The target is the NAD-reducing hydrogenase subunit HoxE.

Target sequence: MCNSLKPQQQEFIANLCANFRNDSGELINILHKAQEHFGYLPQQVQEAIAHCLQIPVSKVYGVVTFYSLFTMTPKGKNPISICTGTACYVRGAEAIVTEFERRLGIKVGGTTSDGLFSLGCLRCVGACGLAPVVMVGEKIYPRVTAGEVEQIIAEYNG

Starting minibinder: GGPYPPDFTAEEFLDMAIKSSRYLIENYKSPADFFKFASSLLKGVEILDEKDRKALLEYISGLLKIIEKGIKDKEKFRREVRKEFEKFLKRLQ

Backbone model:
């Protein structure tokens, strides 16, 4: 196994899980704090958590891939999330994705070469008054049009 | 063990939704956390029976409406979300 965590990282995870009494019912909370520490949730972190909680790693993986709060890949400094479900698709979310990809020079799932942005999608949450939604880090941009994409990116160009 | 990814039982999914809601109410950084959470809950709604599915969809809708209000005060936002969570728990009974 070539992807083992360093001893200090394994100790952090063990202490984190112990703070929740190694209770598998706290898995989401444990994953949230682990992601705050590591920035993302790679397979080796998931395996260590699964070991501490004595659950299959497949259960941890299922939660990580299910909840949009979590990511298995390193994120850029300003992670961009675009809602792409049915309601947002009808209101032009596809054009918004295409414009972000064009302006950033990456595809969904990618990170810009300078590490400033990463681009991802969220499942649409339905017919809310916010659609189409773009999030950058902790900021929500509601009712985004493709024409606004350049302005949104410009807010984070250092 | 349980089912392989991305499988959950309905009971497991609801338990996680309830526990995650309690955690996020106390520990969220911004309303974006709840938007992402709502998106996640929607992905699992189909495994629930009709009653629980309706309760969860109403909860998701309530969260989105609170987010749309644009509440800047963190404690006021938390109170609004907590109220929706309590409604959700009652509907599950």
């Amino acid at each position: 196994m070539c992807n083992s965590l360093k001893p200090q990282q394994q100790e952090f995870i063990a202490n984190l899980c112990a703070n929740f009494r190694n209770d598998s019912g706290e898995l989401i909370n444990i994953l949230h704090k682990a992601q705050e520490h590591f920035g993302y949730l790679p397979q080796q972190v998931q395996e260590a958590i699964a070991h501490c909680l004595q659950i299959p790693v497949s259960k941890v993986y299922g939660v990580v891939t299910f909840y949009s709060l979590f990511t298995m890949t390193p994120k850029g400094k300003n992670p961009i999330s675009i809602c792409t479900g049915t309601a947002c698709y009808v209101r032009g979310a596809e054009a918004i994705v295409t414009e972000f990809e064009r302006r950033l020079g990456i595809k969904v799932g990618g990170t810009t070469s300078d590490g400033l942005f990463s681009l991802g999608c969220l499942r649409c949450v339905g017919a809310c008054g916010l659609a189409p939604v773009v999030m950058v880090g902790e900021k929500i941009y509601p009712r985004v049009t493709a024409g606004e994409v350049e302005q949104i990116i410009a807010e984070y160009n250092g | 063990g349980g089912p392989y990814p991305p499988d959950f039982t309905a009971e497991e999914f609801l338990d996680m939704a309830i526990k995650s809601s309690r955690y996020l109410i106390e520990n969220y950084k911004s309303p974006a956390d709840f938007f992402k959470f709502a998106s996640s809950l929607l992905k699992g709604v189909e495994i629930l029976d009709e009653k629980d599915r309706k309760a969860l969809l109403e909860y998701i809708s309530g969260l989105l409406k609170i987010i749309e209000k644009g509440i800047k005060d963190k404690e006021k936002f938390r109170r609004e979300v907590r109220k929706e969570f309590e409604k959700f728990l009652k509907r599950l009974q």

Nothing here is measured in a lab: the structures are computed, and each effect is judged from the predicted interface.

The first mutant, Y23R + A32G + L64M, is predicted to bind worse than the starting design. Originally, binder Y23 rests on target N29 and H32, A32 on target E138 and I140, and L64 on target V125 and C128. The substitutions thus alter one contact on each of the binder's three helices. The mutant cannot be placed reliably on the target, and no single substitution can be blamed.

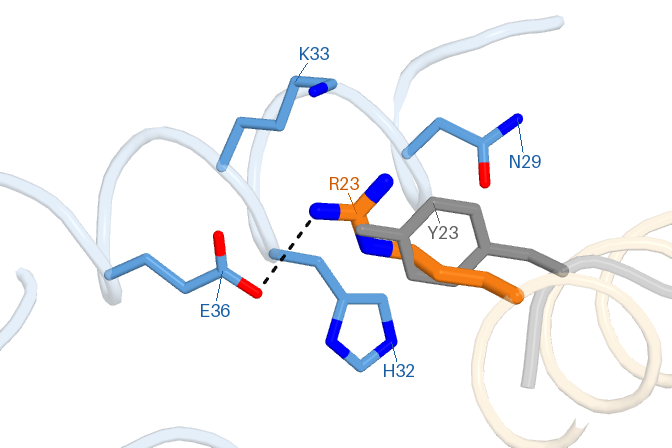
Y23R beside target N29, H32, K33 and E36, with the old side chain in gray, the new one in orange and target residues in blue. The close-ups each come from a single predicted structure, whose polar contacts are dashed; only those that persist from model to model count as bonds in the text.

F8M, in the binder's N-terminal loop, leaves the modelled interaction about as strong as before. The phenylalanine lies against target V63 and F66, whereas methionine only grazes V63. Binder P5 now meets target F66, which may make up for the missing ring. The substitution is not kept.

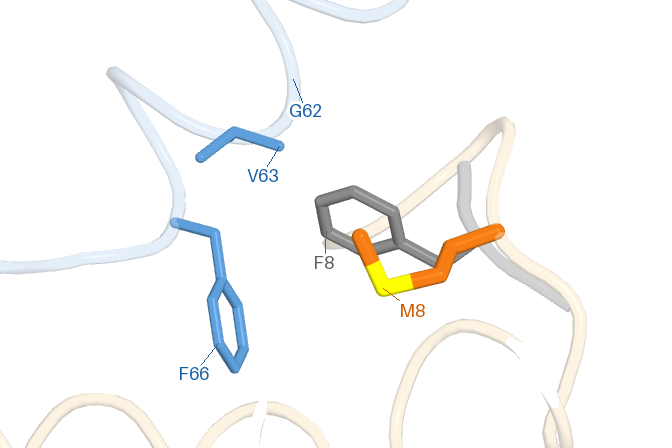
F8M with target G62, V63 and F66.

D7N, in the same loop, is predicted to be harmless. Neither aspartate nor asparagine holds a consistent contact with the target, so removing the charge seems to matter little in this setting. The starting design stays.

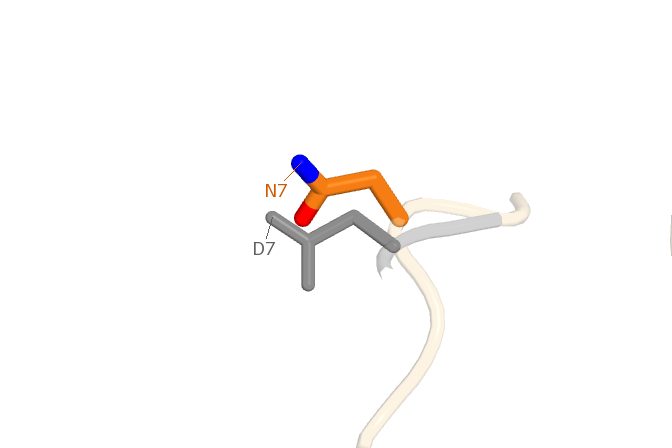
D7N, with no target residue near enough to be drawn.

With M16R + D33V + S39A, the modelled interaction gets much weaker. Binder M16, in helix 1, originally leans on target I28. In helix 2, D33 brushes target L69 and S39 hydrogen-bonds to the backbone of target R123. Alanine cannot make that bond, and arginine brings charge to a hydrophobic contact. Either could hurt, but the mutant has no dependable binding geometry to examine.

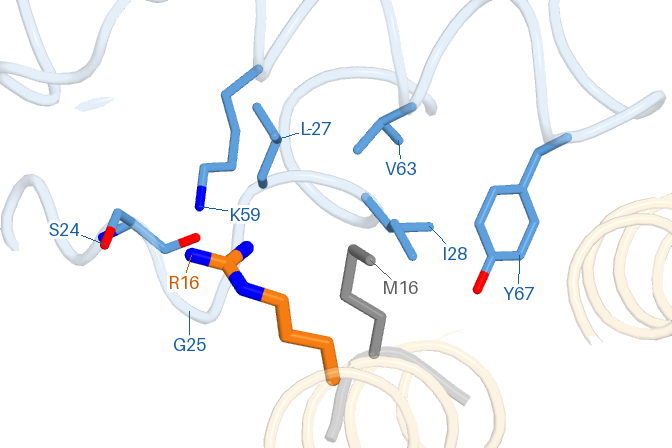
M16R, laid onto the earlier design's pose, near target G25, I28, K59, V63 and Y67.

I67W, in helix 3, is predicted to be harmful. The isoleucine sits against target L130, and with tryptophan the binder's placement becomes uncertain. Both side chains are hydrophobic, so the size and shape of the indole are the likely problem.

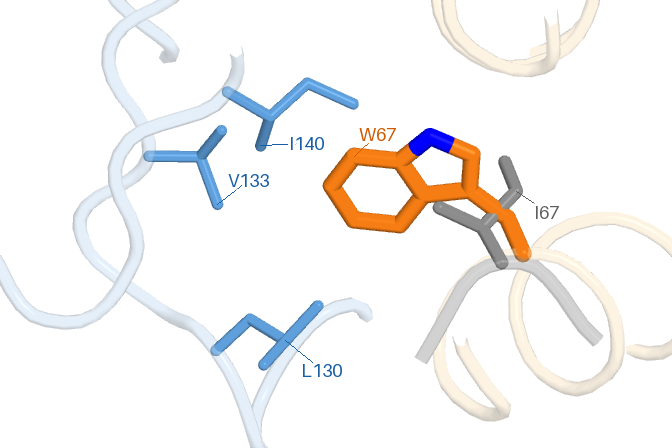
I67W with target L130, V133 and I140.

The neighbouring substitution E68F also gives a mutant predicted to bind worse. The glutamate lies along target G129 and L130 and forms a salt bridge with target R143. Phenylalanine puts a rigid, nonpolar ring where a flexible, polar side chain may fit better, though no trustworthy arrangement of the complex emerges to confirm this.

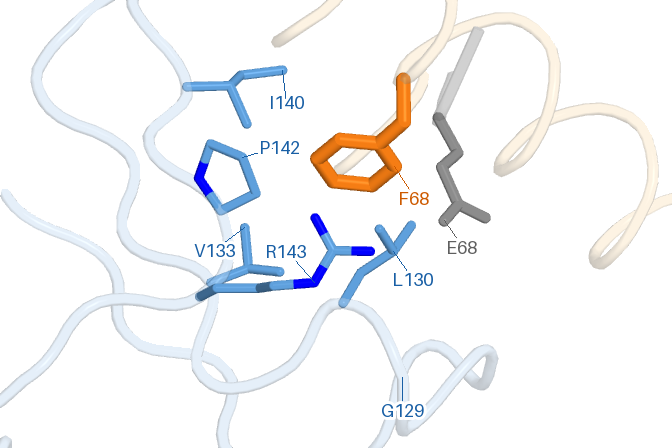
E68F with target G129, L130, P142 and R143.

F8V + S30K + S40L weakens the modelled interaction. Valine shrinks the binder side chain that covers target V63 and F66. Binder S30, in the loop before helix 2, hydrogen-bonds to the backbone of target E138, and S40, within that helix, to the backbone of target S68. Larger residues may not fit these close polar contacts, but the mutant's position is unresolved and the effects cannot be separated. The starting design is still the best design so far.

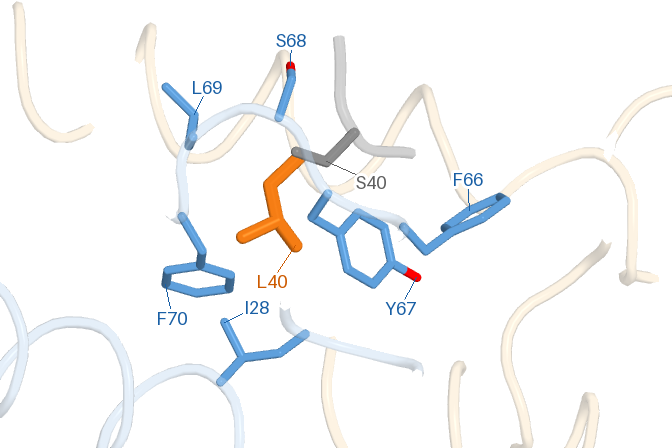
S40L with target F66, Y67, S68 and L69.

F35Y, in helix 2, is predicted to bind much better and becomes the best design so far. The ring stays in the hydrophobic pocket of target L122, V125, L130, V133 and M135, and now also reaches target C83. In helix 1, binder M16 gains target Y67, while K19 gains a hydrogen bond to the backbone of target G25 and a salt bridge with target E26. Binder Y23 loses target N29, and E68 loses its salt bridge to target R143. The new hydroxyl has no evident bonding partner, so the gain may reflect how the whole binder settles more than any local contact.

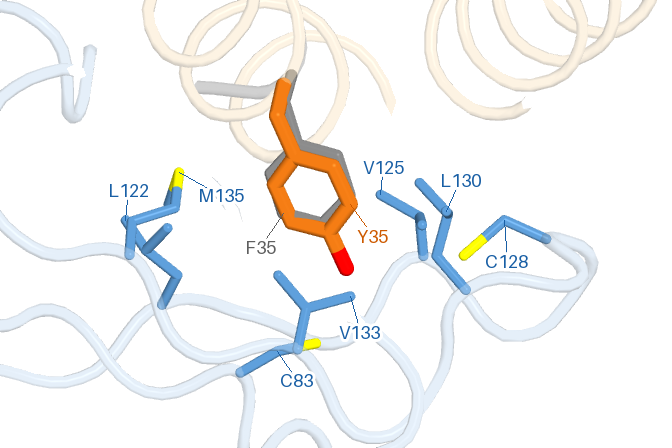
F35Y among target C83, L122, V125, L130, V133 and M135.

Made on the F35Y design, F13M + Y35W + F37W is predicted to be very harmful. W35 touches target C128 but gives up target C83, L122 and V125, suggesting that it is too large to sit as tyrosine does. Binder F13, in helix 1, trades its contact with target F66 for a faint one with Y67. Binder F37, in helix 2, lies on target Y67 and L69, while W37 only skims L69. Binder F8 and M16 also lose hydrophobic partners, and new contacts from F8 and K19 to charged target residues apparently do not compensate. Any of the substitutions could contribute, and none is kept.

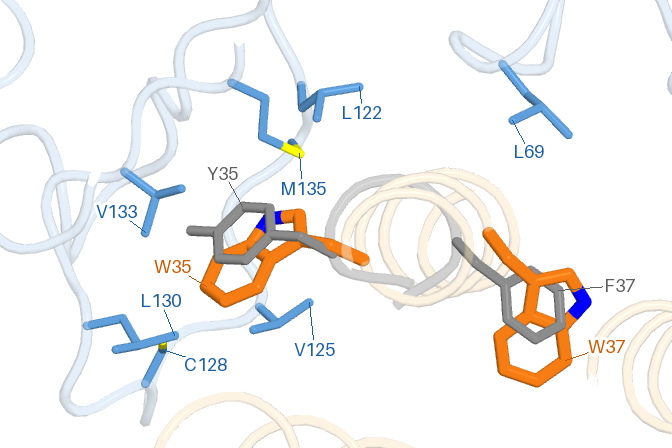
Y35W + F37W with target L69, L122, V125, C128, L130 and M135.

D7N, now on the F35Y design, makes no appreciable difference to predicted binding. Here binder D7 hydrogen-bonds through its backbone to target K59, which N7 hardly reaches. That bond appears dispensable, and the best design so far is unchanged.

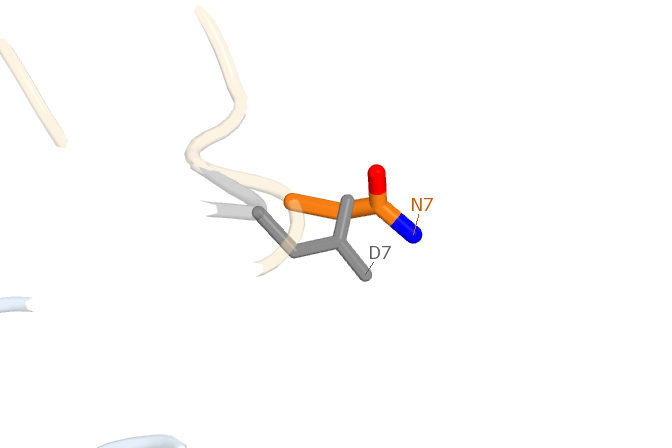
D7N on the F35Y design, with no target residue close enough to show.

The mutant S20F + Y35F + L42R is predicted to bind worse. In helix 1, binder S20 exchanges a hydrogen bond with target H32 for ring contacts with target I28, H32, L69 and F70. F35 keeps all of the tyrosine's partners. In helix 2, L42 touches target R123 and V125, but R42 retains only V125, perhaps because the arginines repel. Binder Y23 gains contacts around target H32, while binder M16 loses target V63 and Y67 and K19 loses its salt bridge. The added contacts may come at the cost of shifting helix 1, though no substitution is isolated. The mutant is set aside.

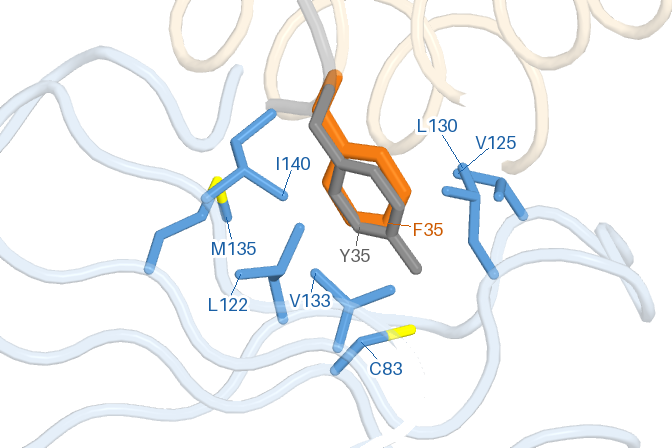
Y35F with target C83, L122, V125, L130, V133 and M135.

When F8M is made on the F35Y design, the modelled interaction gets much weaker, and F8 stays. Methionine leaves target V63 and F66 without finding another stable partner, and this time binder P5 does not step in. The losses spread: binder L24 leaves target L69, K36 leaves target L122, and S40 loses a hydrogen bond to target S68. The ring seems to anchor this arrangement, so a substitution tolerated in one background can be costly in another.

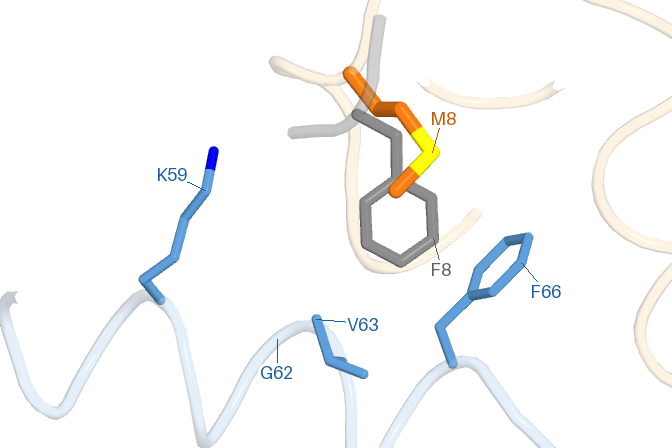
F8M with target K59, G62, V63 and F66.

D7N + M16H + D33R is predicted to be helpful, and all three are carried into the best design so far. H16 keeps the methionine's contacts with target I28, V63 and Y67 and adds a hydrogen bond to Y67. R33 still lies on target L69 and forms a salt bridge with target E138, which aspartate cannot do. N7 bonds to the backbone of target S58 in place of the earlier link to K59. Binder F8 and F13 both gain target Y67 and K19 gains target N29, although F8 loses target V63. Since D7N alone is neutral, the new polar contacts of H16 and R33 are plausible causes, but neither is tested separately.

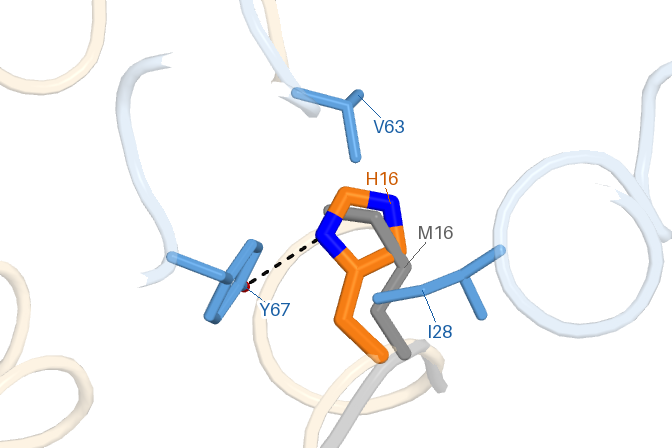
M16H with target I28, V63 and Y67.

E68K is predicted to be harmless but brings no gain, so it is not kept. The glutamate hydrogen-bonds to the backbone of target G129 and rests on L130, while lysine makes only glancing contact with both. Binder S40 picks up a bond to the backbone of target F66. A negative charge at position 68 therefore seems unnecessary in this design.

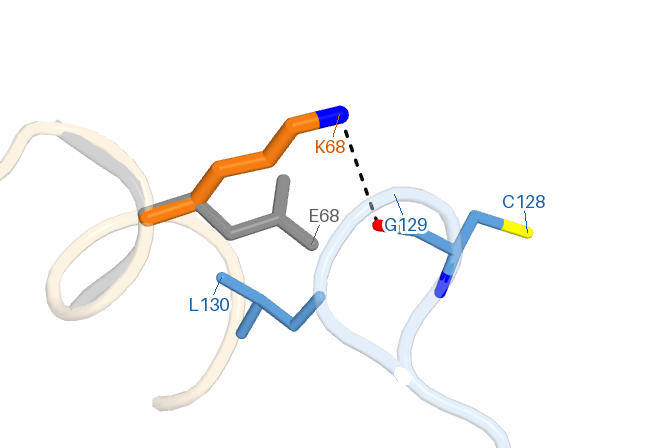
E68K with target C128, G129 and L130.

Y35F on its own leaves predicted binding about the same, and tyrosine is retained. Phenylalanine keeps target L130, V133 and M135, loses L122 and V125, and gains I140. The hydroxyl that matters so much in the starting background is dispensable here, perhaps because the newer substitutions help hold the binder in place. The contacts alone do not explain the difference.

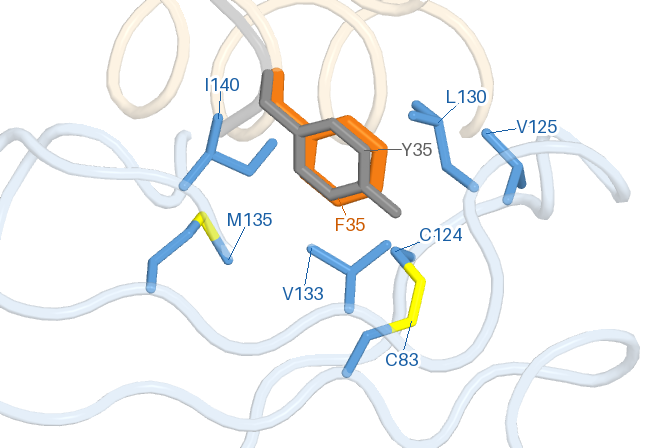
Y35F with target V125, L130, V133, M135 and I140.

The best design overall carries D7N + M16H + D33R + F35Y. It has a confidently modelled interface and is predicted to bind much better than the start.

Final sequence: GGPYPPNFTAEEFLDHAIKSSRYLIENYKSPARFYKFASSLLKGVEILDEKDRKALLEYISGLLKIIEKGIKDKEKFRREVRKEFEKFLKRLQ

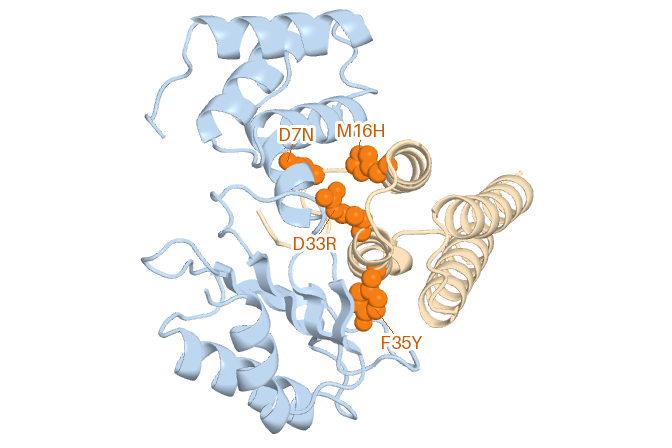
The final complex, with the target in pale blue, the binder in pale orange and the side chains of D7N + M16H + D33R + F35Y as orange spheres.

Against HoxE, the predictions favor aromatic side chains on two hydrophobic patches. Binder position 35 fills the pocket around target L130, V133 and M135, where tyrosine is the safest choice and phenylalanine matches it only in the final background. Binder F8 and F13 cover target F66 and Y67, with F37 on nearby target L69.

Around these, the favored design pairs packing with polar contacts: binder H16 with target Y67, R33 with target E138, and K19 with target E26. It also keeps small, hydrogen-bonding serines at 20, 30, 39 and 40. Support for H16, R33 and the serines comes only from combined substitutions, and K19 is never varied. Binder position 7 accepts aspartate or asparagine, and 68 accepts glutamate or lysine.

The predictions argue against tryptophan at 67, phenylalanine at 68 and removing the ring at 8. Less certainly, they disfavor tryptophan at 35 and 37 and arginine at 16 and 42. Because the effects at 8 and 35 depend on the rest of the binder, a neutral substitution is worth rechecking whenever the design changes.